The target is the chi subunit of DNA polymerase III from an unclassified gammaproteobacterium, possibly just one domain of the protein. The site was a largely nonpolar patch of loops, bordered by helices and a short stretch of strand. Every structure here was computed, and every statement about binding was inferred from those models without any measurement.

Target sequence: MTRVDFYVLPEGAAPMRFACDMAARILADQLNVHIHADSRADAVALDGMLWTFRDISFLPHALADDRTPDPAPIIIGWLGQAPTTDAVLINLSHELPDFAGGFRRVIEPVAASPEARAESRERYRQYRELGWELSSQQMDQDQGHANL

Starting 64-residue minibinder: MSREELIRRVLERALEYILSFPRATEFMMEHLRRFRERFGGFSEENQELFDFIEEIVRRRRRRR

Here is the predicted structure of the unmutated complex.
């Protein structure tokens, strides 16, 4: 059964930076992560951030359309399909992708804007009606250092 | 923290991940080589650690 965890971010916090922080934590727990973006352009931006994130991080990642010798532990996609069904999905898109049910855990960062929070509340209600397991938490002001 | 210390911590983290994700060993090594290309200027100590990591990967490749 899929669990969806909503993370409400403080003002000024960027969801992409939160995703980098969270991906690092998930990788340290020896789990694979799929980051889902709205577009290839967003995925390329995130790819660049993962290379330079905190200058000291080693966050092995690839775009979903990269050719790699082994599967990357962090995959950034934007397509309607994902190759894995057993780890964590970080959703940076406006919609929950159809393949989300194949993941054990879905992470949805929620930007501090009223629009993003309203969308989040509506999605929360919809997922509750579907019987999915849900949680929500407010992140503190030190969002550059993921509260994990 | 010096640049050399930061690079050393990356190399130590890479080794940890190579040991923790055996099914991604070749990807990890390739990604670490790309790290060296982007952030080069390794000291002799850091180059030796990089070479040690390559040897570990090479030995894993020769095993079942």
């Amino acid at each position: 059964m899929t669990r969806v965890d909503f993370y409400v971010l403080p003002e000024g916090a960027a969801p992409m930076r939160f995703a980098c922080d969270m991906a690092a934590r998930i990788l340290a727990d020896q789990l694979n992560v799929h980051i889902h973006a709205d577009s290839r352009a967003d995925a390329v931006a995130l790819d660049g951030m993962l290379w330079t994130f905190r200058d000291i991080s080693f966050l092995p990642h690839a775009l979903a359309d990269d050719r790699t010798p082994d599967p990357a532990p962090i995959i950034i996609g934007w397509l309607g399909q994902a190759p894995t069904t057993d780890a964590v999905l970080i959703n940076l898109s406006h919609e929950l992708p159809d393949f989300a049910g194949g993941f054990r855990r879905v992470i949805e960062p929620v930007a501090a804007s009223p629009e993003a929070r309203a969308e989040s509340r509506e999605r929360y209600r919809q997922y509750r009606e579907l019987g999915w397991e849900l949680s929500s938490q407010q992140m503190d002001q030190d969002q550059g250092h993921a509260n994990l | 923290m010096s640049r050399e210390e930061l690079i050393r911590r990356v190399l130590e983290r890479a080794l940890e991940y190579i040991l923790s994700f055996p099914r991604a060993t070749e990807f990890m090594m390739e990604h670490l080589r790309r790290f060296r290309e982007r952030f080069g200027g390794f000291s002799e100590e850091n180059q030796e650690l990089f070479d040690f990591i390559e040897e570990i990967v090479r030995r894993r490749r020769r095993r079942r």

At the start, the binder's first helix laid L6, V10, R13, A14 and Y17 along target I56, F58 and their neighbours. A loop carrying F21 and A24 led into the second helix, which ran from target D70 past P60 to W51. Each mutant was built on the running best and compared with it, and all edits were to the binder.

L6F was predicted to be harmful. Leucine on the first helix had rested against target I56, and with phenylalanine there the binder could not be placed reliably. The ring was just as hydrophobic, but may have been too broad and rigid for that spot.

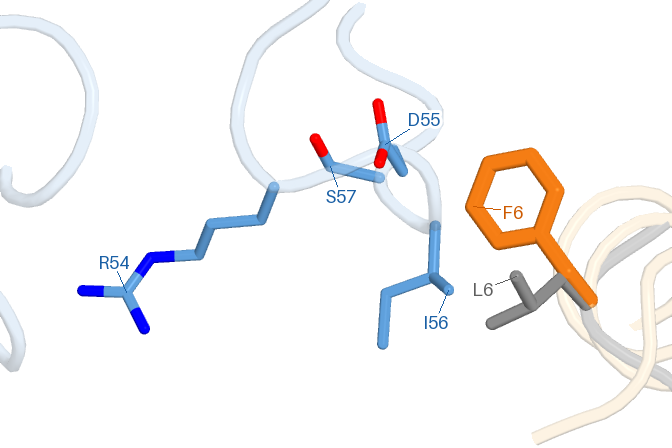
L6F laid onto the earlier design's pose near target R54, D55, I56 and S57, with the old side chain gray, the new one orange and target residues blue. Throughout, dashed lines are the polar contacts of just the one model drawn; only those that persist from model to model count as bonds in the text.

F27Y gave weaker predicted binding. Near the start of the second helix, F27 had nestled among target P60, H61, A62, T68, D70, A72 and P73. Tyrosine left the docking uncertain, perhaps because its hydroxyl needed room and a hydrogen-bond partner that this pocket did not offer.

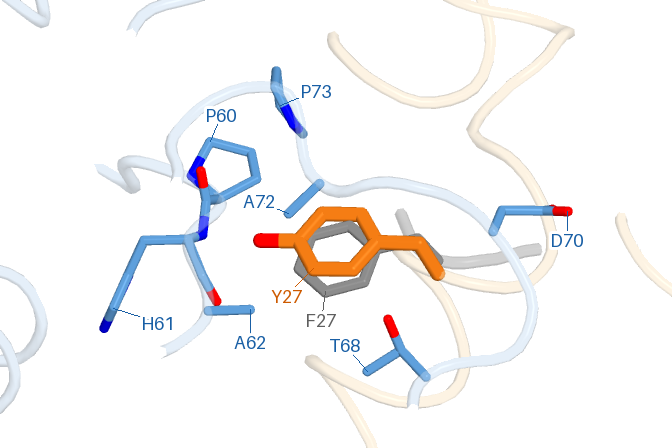
F27Y beside target P60, H61, A62, T68, D70, A72 and P73.

With A14V, predicted binding was weaker. The alanine methyl had sat against target F58, and the valine mutant had no dependable binding mode. A branched side chain could have held the first helix too far from the ring.

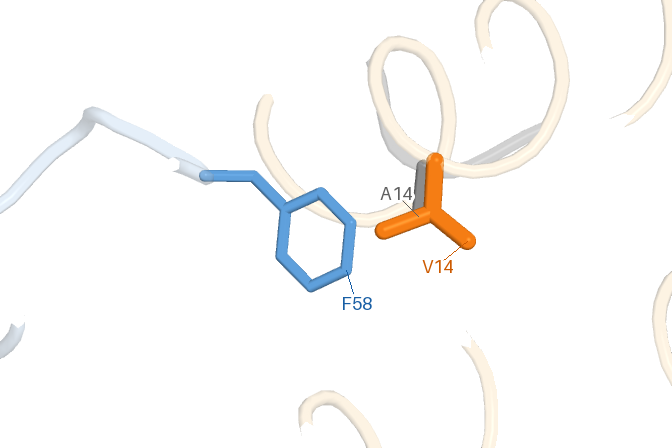
A14V superimposed on the earlier design's pose, next to target F58.

A14D and M28F together were predicted to be harmful. A14 had faced target F58, while M28 on the second helix had touched target P60 and P73. No convincing complex emerged. A charge against an aromatic face and a stiff ring in place of flexible methionine were both plausible causes.

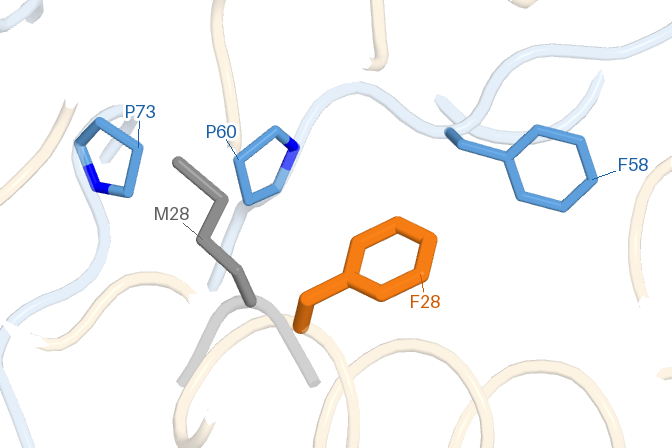
M28F with target F58, P60 and P73.

R38W weakened predicted binding. Arginine, farther along the second helix, had lain against target W51, where its aliphatic stem and positive tip both suited an indole. Tryptophan might have stacked there in principle, but the model settled on no clear arrangement.

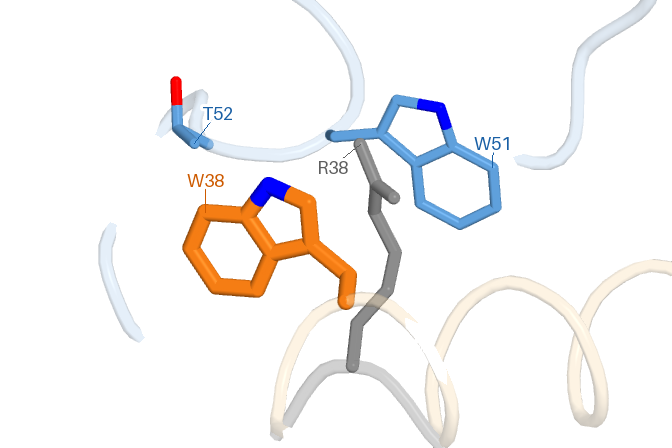
R38W near target W51 and T52.

Y17F was predicted to be harmless, though no improvement, and was not kept. Phenylalanine touched target L27, F58 and P60 just as tyrosine had, while binder F39 lost contact with target W51. The ring apparently did the work here, and the hydroxyl was dispensable.

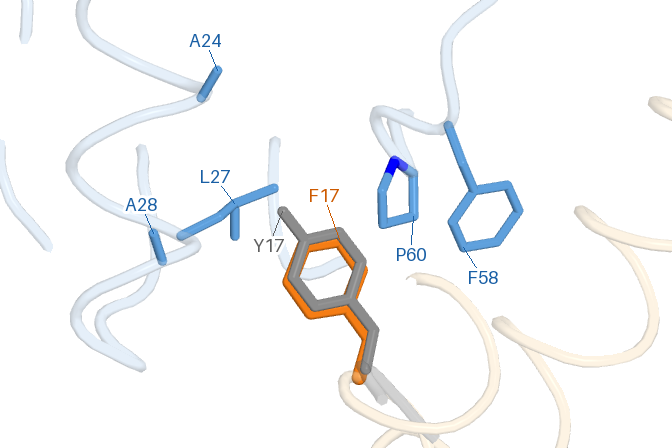
Y17F among target A24, L27, A28, F58 and P60.

Predicted binding was weaker with F27K. The ring that had filled the pocket between target P60 and P73 was gone, and the binder's position became uncertain. Lysine might have reached target D70, but a thin, charged chain was probably a poor substitute for a flat nonpolar one.

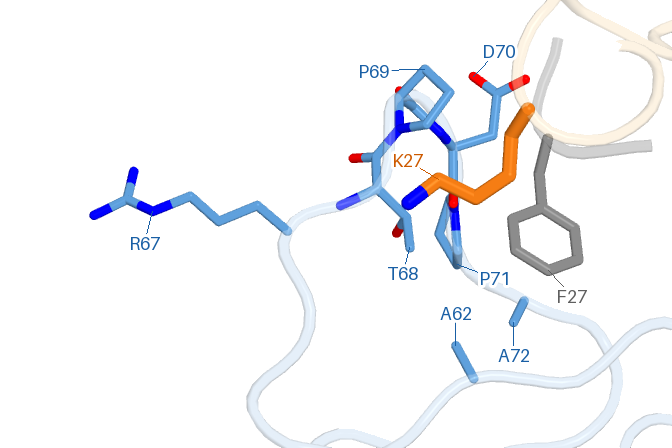
F27K laid onto the earlier design's pose by target A62, R67, T68, P69, D70, P71 and A72.

The combination of L6Y and A14V was predicted to be harmful. It enlarged first-helix residues that had faced target I56 and F58, and it yielded no trustworthy complex. A14V had already been unfavorable alone, so this said little about tyrosine itself.

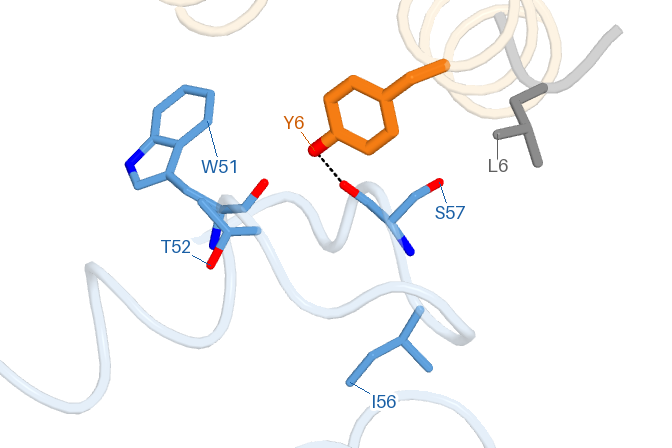
L6Y with target W51, T52, I56 and S57.

Pairing S20L with F27Y also left predicted binding weaker. S20, at the end of the first helix, had touched target Q30, and F27 had occupied its pocket. The docking was again unresolved. F27Y could account for that by itself, leaving the effect of leucine unknown.

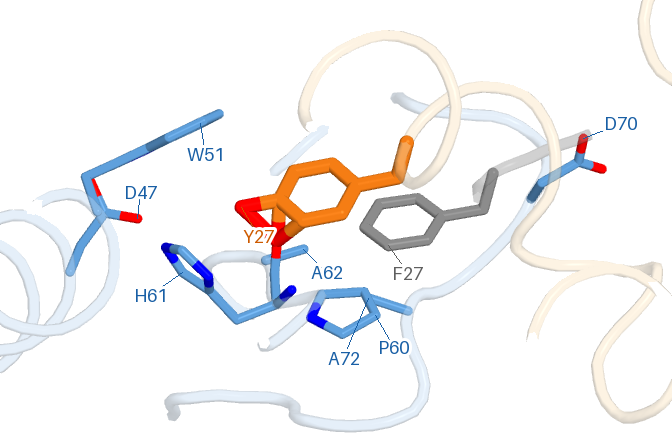
F27Y shown with target D47, W51, P60, H61, A62, D70 and A72.

H31G was predicted to be harmful. From the second helix, histidine had spanned target W51, F58, P60 and H61, and without it no reliable fit was found. Glycine probably left a gap in the middle of the interface, and may also have loosened the helix.

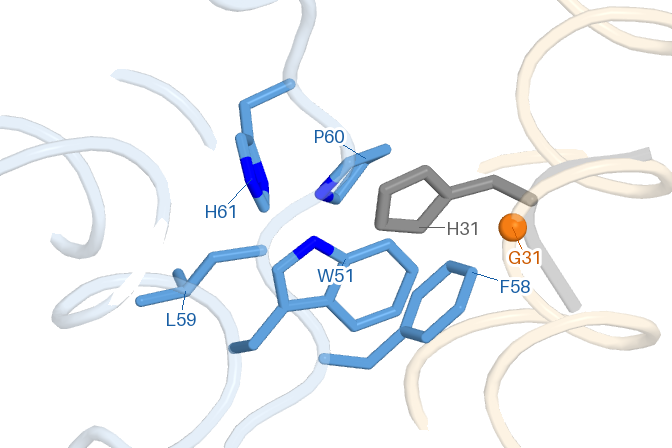
H31G superimposed on the earlier design's pose, with target W51, F58, L59, P60 and H61.

For E30I plus R38M, predicted binding came out weaker. These second-helix residues had touched target P69 and W51, respectively. Making both nonpolar gave no well-defined complex. Losing arginine's attraction to the indole would fit the R38W result too, although the edits were not separated.

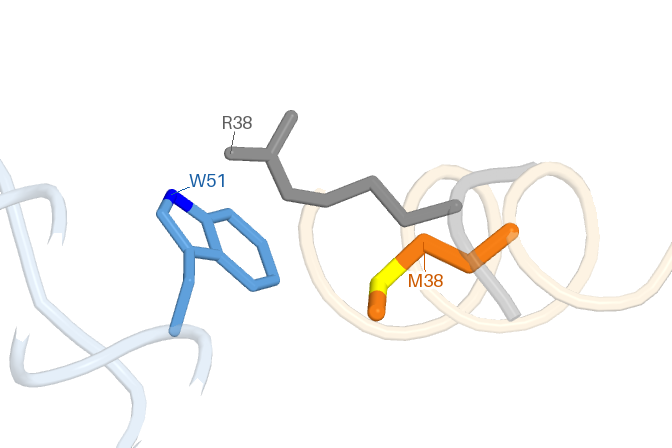
R38M beside target W51.

V10I left predicted binding about the same and was set aside. Valine on the first helix had touched target I56 and F58, whereas isoleucine retained only F58, and binder F39 again parted from target W51. The extra carbon was tolerated but found nothing new to touch.

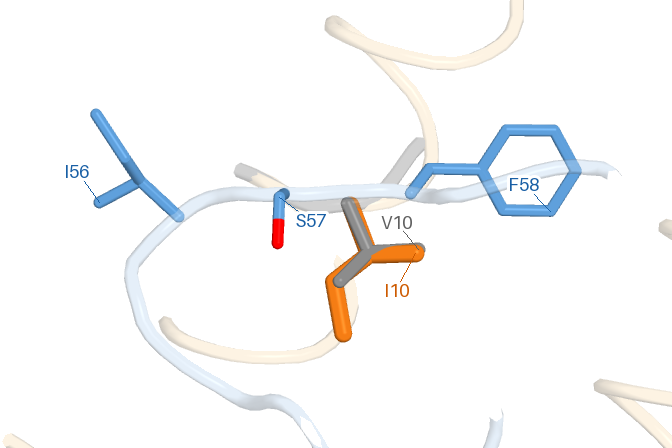
V10I near target I56, S57 and F58.

R34Y was predicted to be harmful. Like R38 a helical turn away, R34 had leaned on target W51, and the tyrosine mutant could not be docked with any certainty. This suggested that the tryptophan preferred long, flexible, positive neighbours to additional rings.

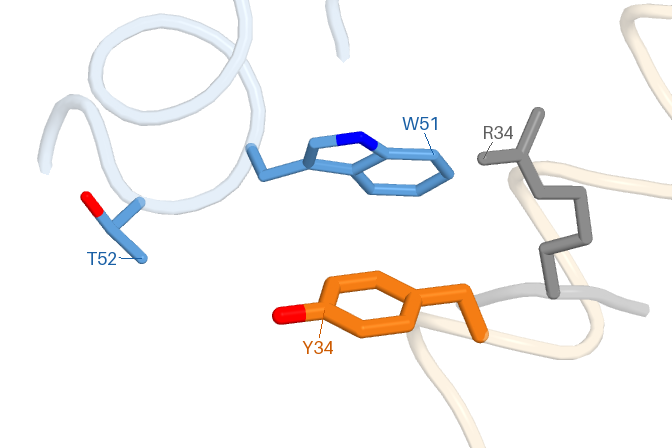
R34Y near target W51 and T52.

S20A made predicted binding stronger and became the running best. Alanine kept serine's contact with target Q30. Elsewhere, binder Y17 reached target A28, F21 reached target N32 and M28 reached target F58, while binder H31 and F39 lost target H61 and W51, respectively. Alanine favors helices and has no hydroxyl to desolvate, so it may have helped this end of the helix settle.

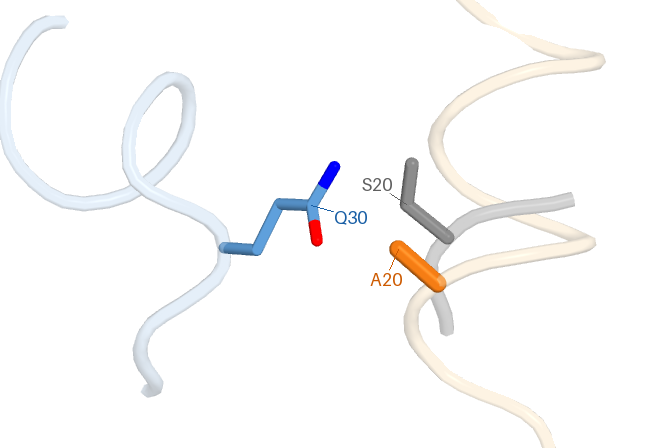
S20A next to target Q30.

Y17S with M28Y was predicted to be very harmful. Y17 had covered target L27, A28, F58 and P60, and M28 had touched target F58, P60 and P73. The mutant had no credible placement. Serine removed a ring that Y17F had suggested was useful, and tyrosine may have crowded position 28, but their shares of the damage were unknown.

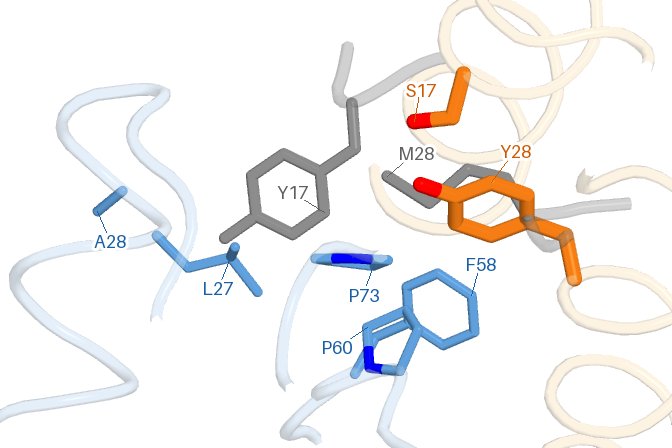
M28Y and Y17S with target L27, A28, F58, P60 and P73.

With L6R and M28V, predicted binding was stronger, and both edits joined S20A in the running best. Arginine preserved leucine's contact with target I56 and added a salt bridge to target D55, its flexible chain serving a nonpolar and a charged neighbour at once. Valine kept target F58 and P60 but gave up P73.

Around them, binder A24 picked up target P73, H31 regained target H61 and F35 met target F58. Binder V10 lost target I56 and S57, and Y17 lost target A28. The salt bridge was an attractive explanation, but neither edit was tested alone.

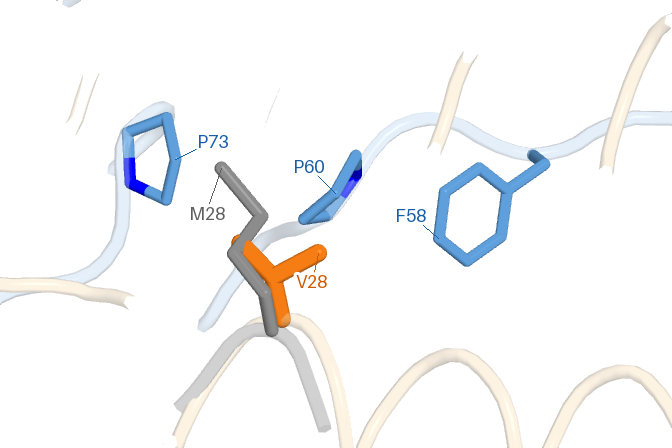
M28V with target F58, P60 and P73.

R13N made predicted binding much weaker. In the running best, this first-helix arginine only grazed target A28, yet with asparagine the complex could not be modelled convincingly. The contacts did not explain so large a loss. Asparagine's poorer helix propensity or the missing charge might have mattered.

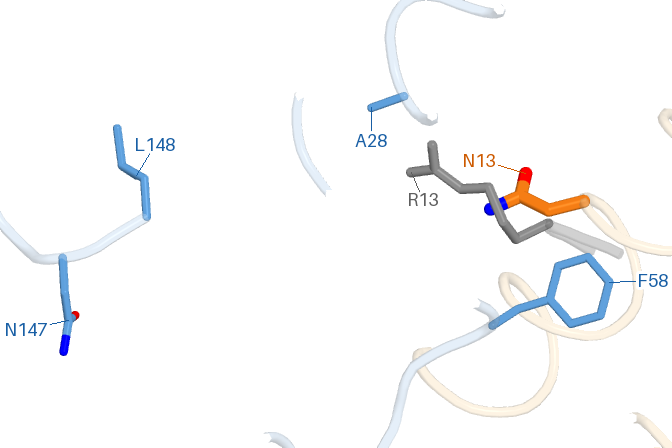
R13N with target A28, F58, N147 and L148.

A24S was predicted to be very helpful and was carried forward. Alanine, in the loop just before the second helix, had touched target P73. Serine kept that contact and added a hydrogen bond to the backbone of target P71. Binder T25 and E26 also recovered the backbone hydrogen bonds to target D70 seen in the starting design, with E26 now lying against that residue. The small hydroxyl seemed to fasten the start of the helix to the target loop.

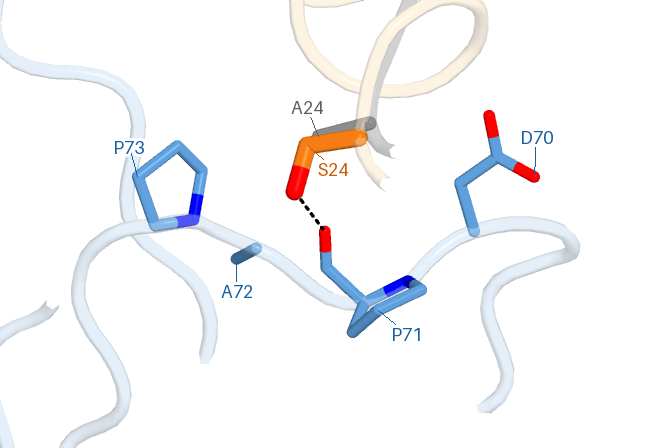
A24S beside target D70, P71, A72 and P73.

T25P combined with D51R gave far weaker predicted binding and was dropped. T25 had hydrogen-bonded through its backbone to target D70, whereas proline, which has no amide hydrogen, only brushed it. Binder position 51, on the third helix, made no lasting target contact with either side chain.

The binder also shifted: its I7 and V10 gained contacts around target I56, while Y17 lost target P60 and F21 lost target L27 and P73. Proline was the likelier cause, though an indirect effect of the charge reversal could not be excluded.

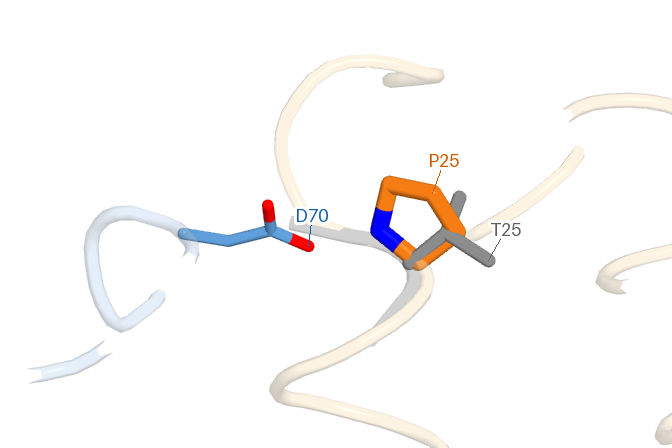
T25P next to target D70.

The best design overall carried L6R, S20A, A24S and M28V. Its predicted binding was much stronger than that of the starting design, and its interface was modelled with confidence.

Final sequence: MSREERIRRVLERALEYILAFPRSTEFVMEHLRRFRERFGGFSEENQELFDFIEEIVRRRRRRR

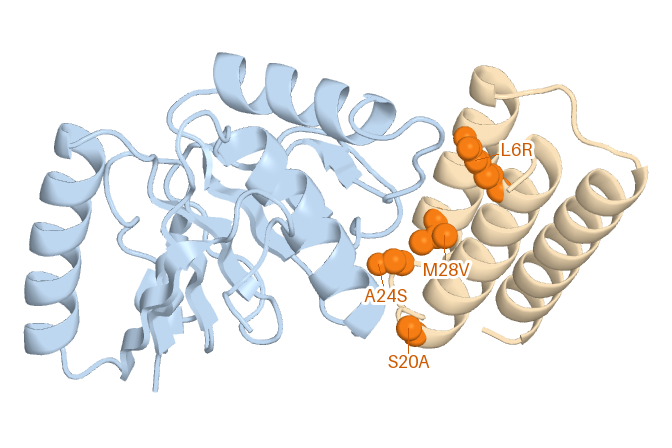
The whole final complex, with the target pale blue, the binder pale orange and side chains that differ from the start as orange spheres.

For this target, the predictions favored a close nonpolar fit around its F58 and P60, with polar anchors at the edges. On the binder, that meant phenylalanine at 27 for the pocket, an aromatic ring at 17, histidine at 31, a small alanine at 14, and valine or isoleucine at 10. Alanine suited position 20 beside target Q30. The favored anchors were serine at 24 for the target P71 backbone, backbone amides at 25 and 26 for target D70, and arginine at 6 for target D55, the last tested only alongside valine at 28. Arginines were best retained at 34 and 38 against target W51, and at 13 for less obvious reasons.

The predictions argued against new rings at 6, 34 and 38, tyrosine or lysine at 27, valine at 14, asparagine at 13 and glycine at 31. Rings at 28, serine at 17 and proline at 25 also looked risky, though they appeared only in paired edits. Extra hydrophobic bulk never improved predicted binding, whereas one well-placed hydroxyl improved it greatly.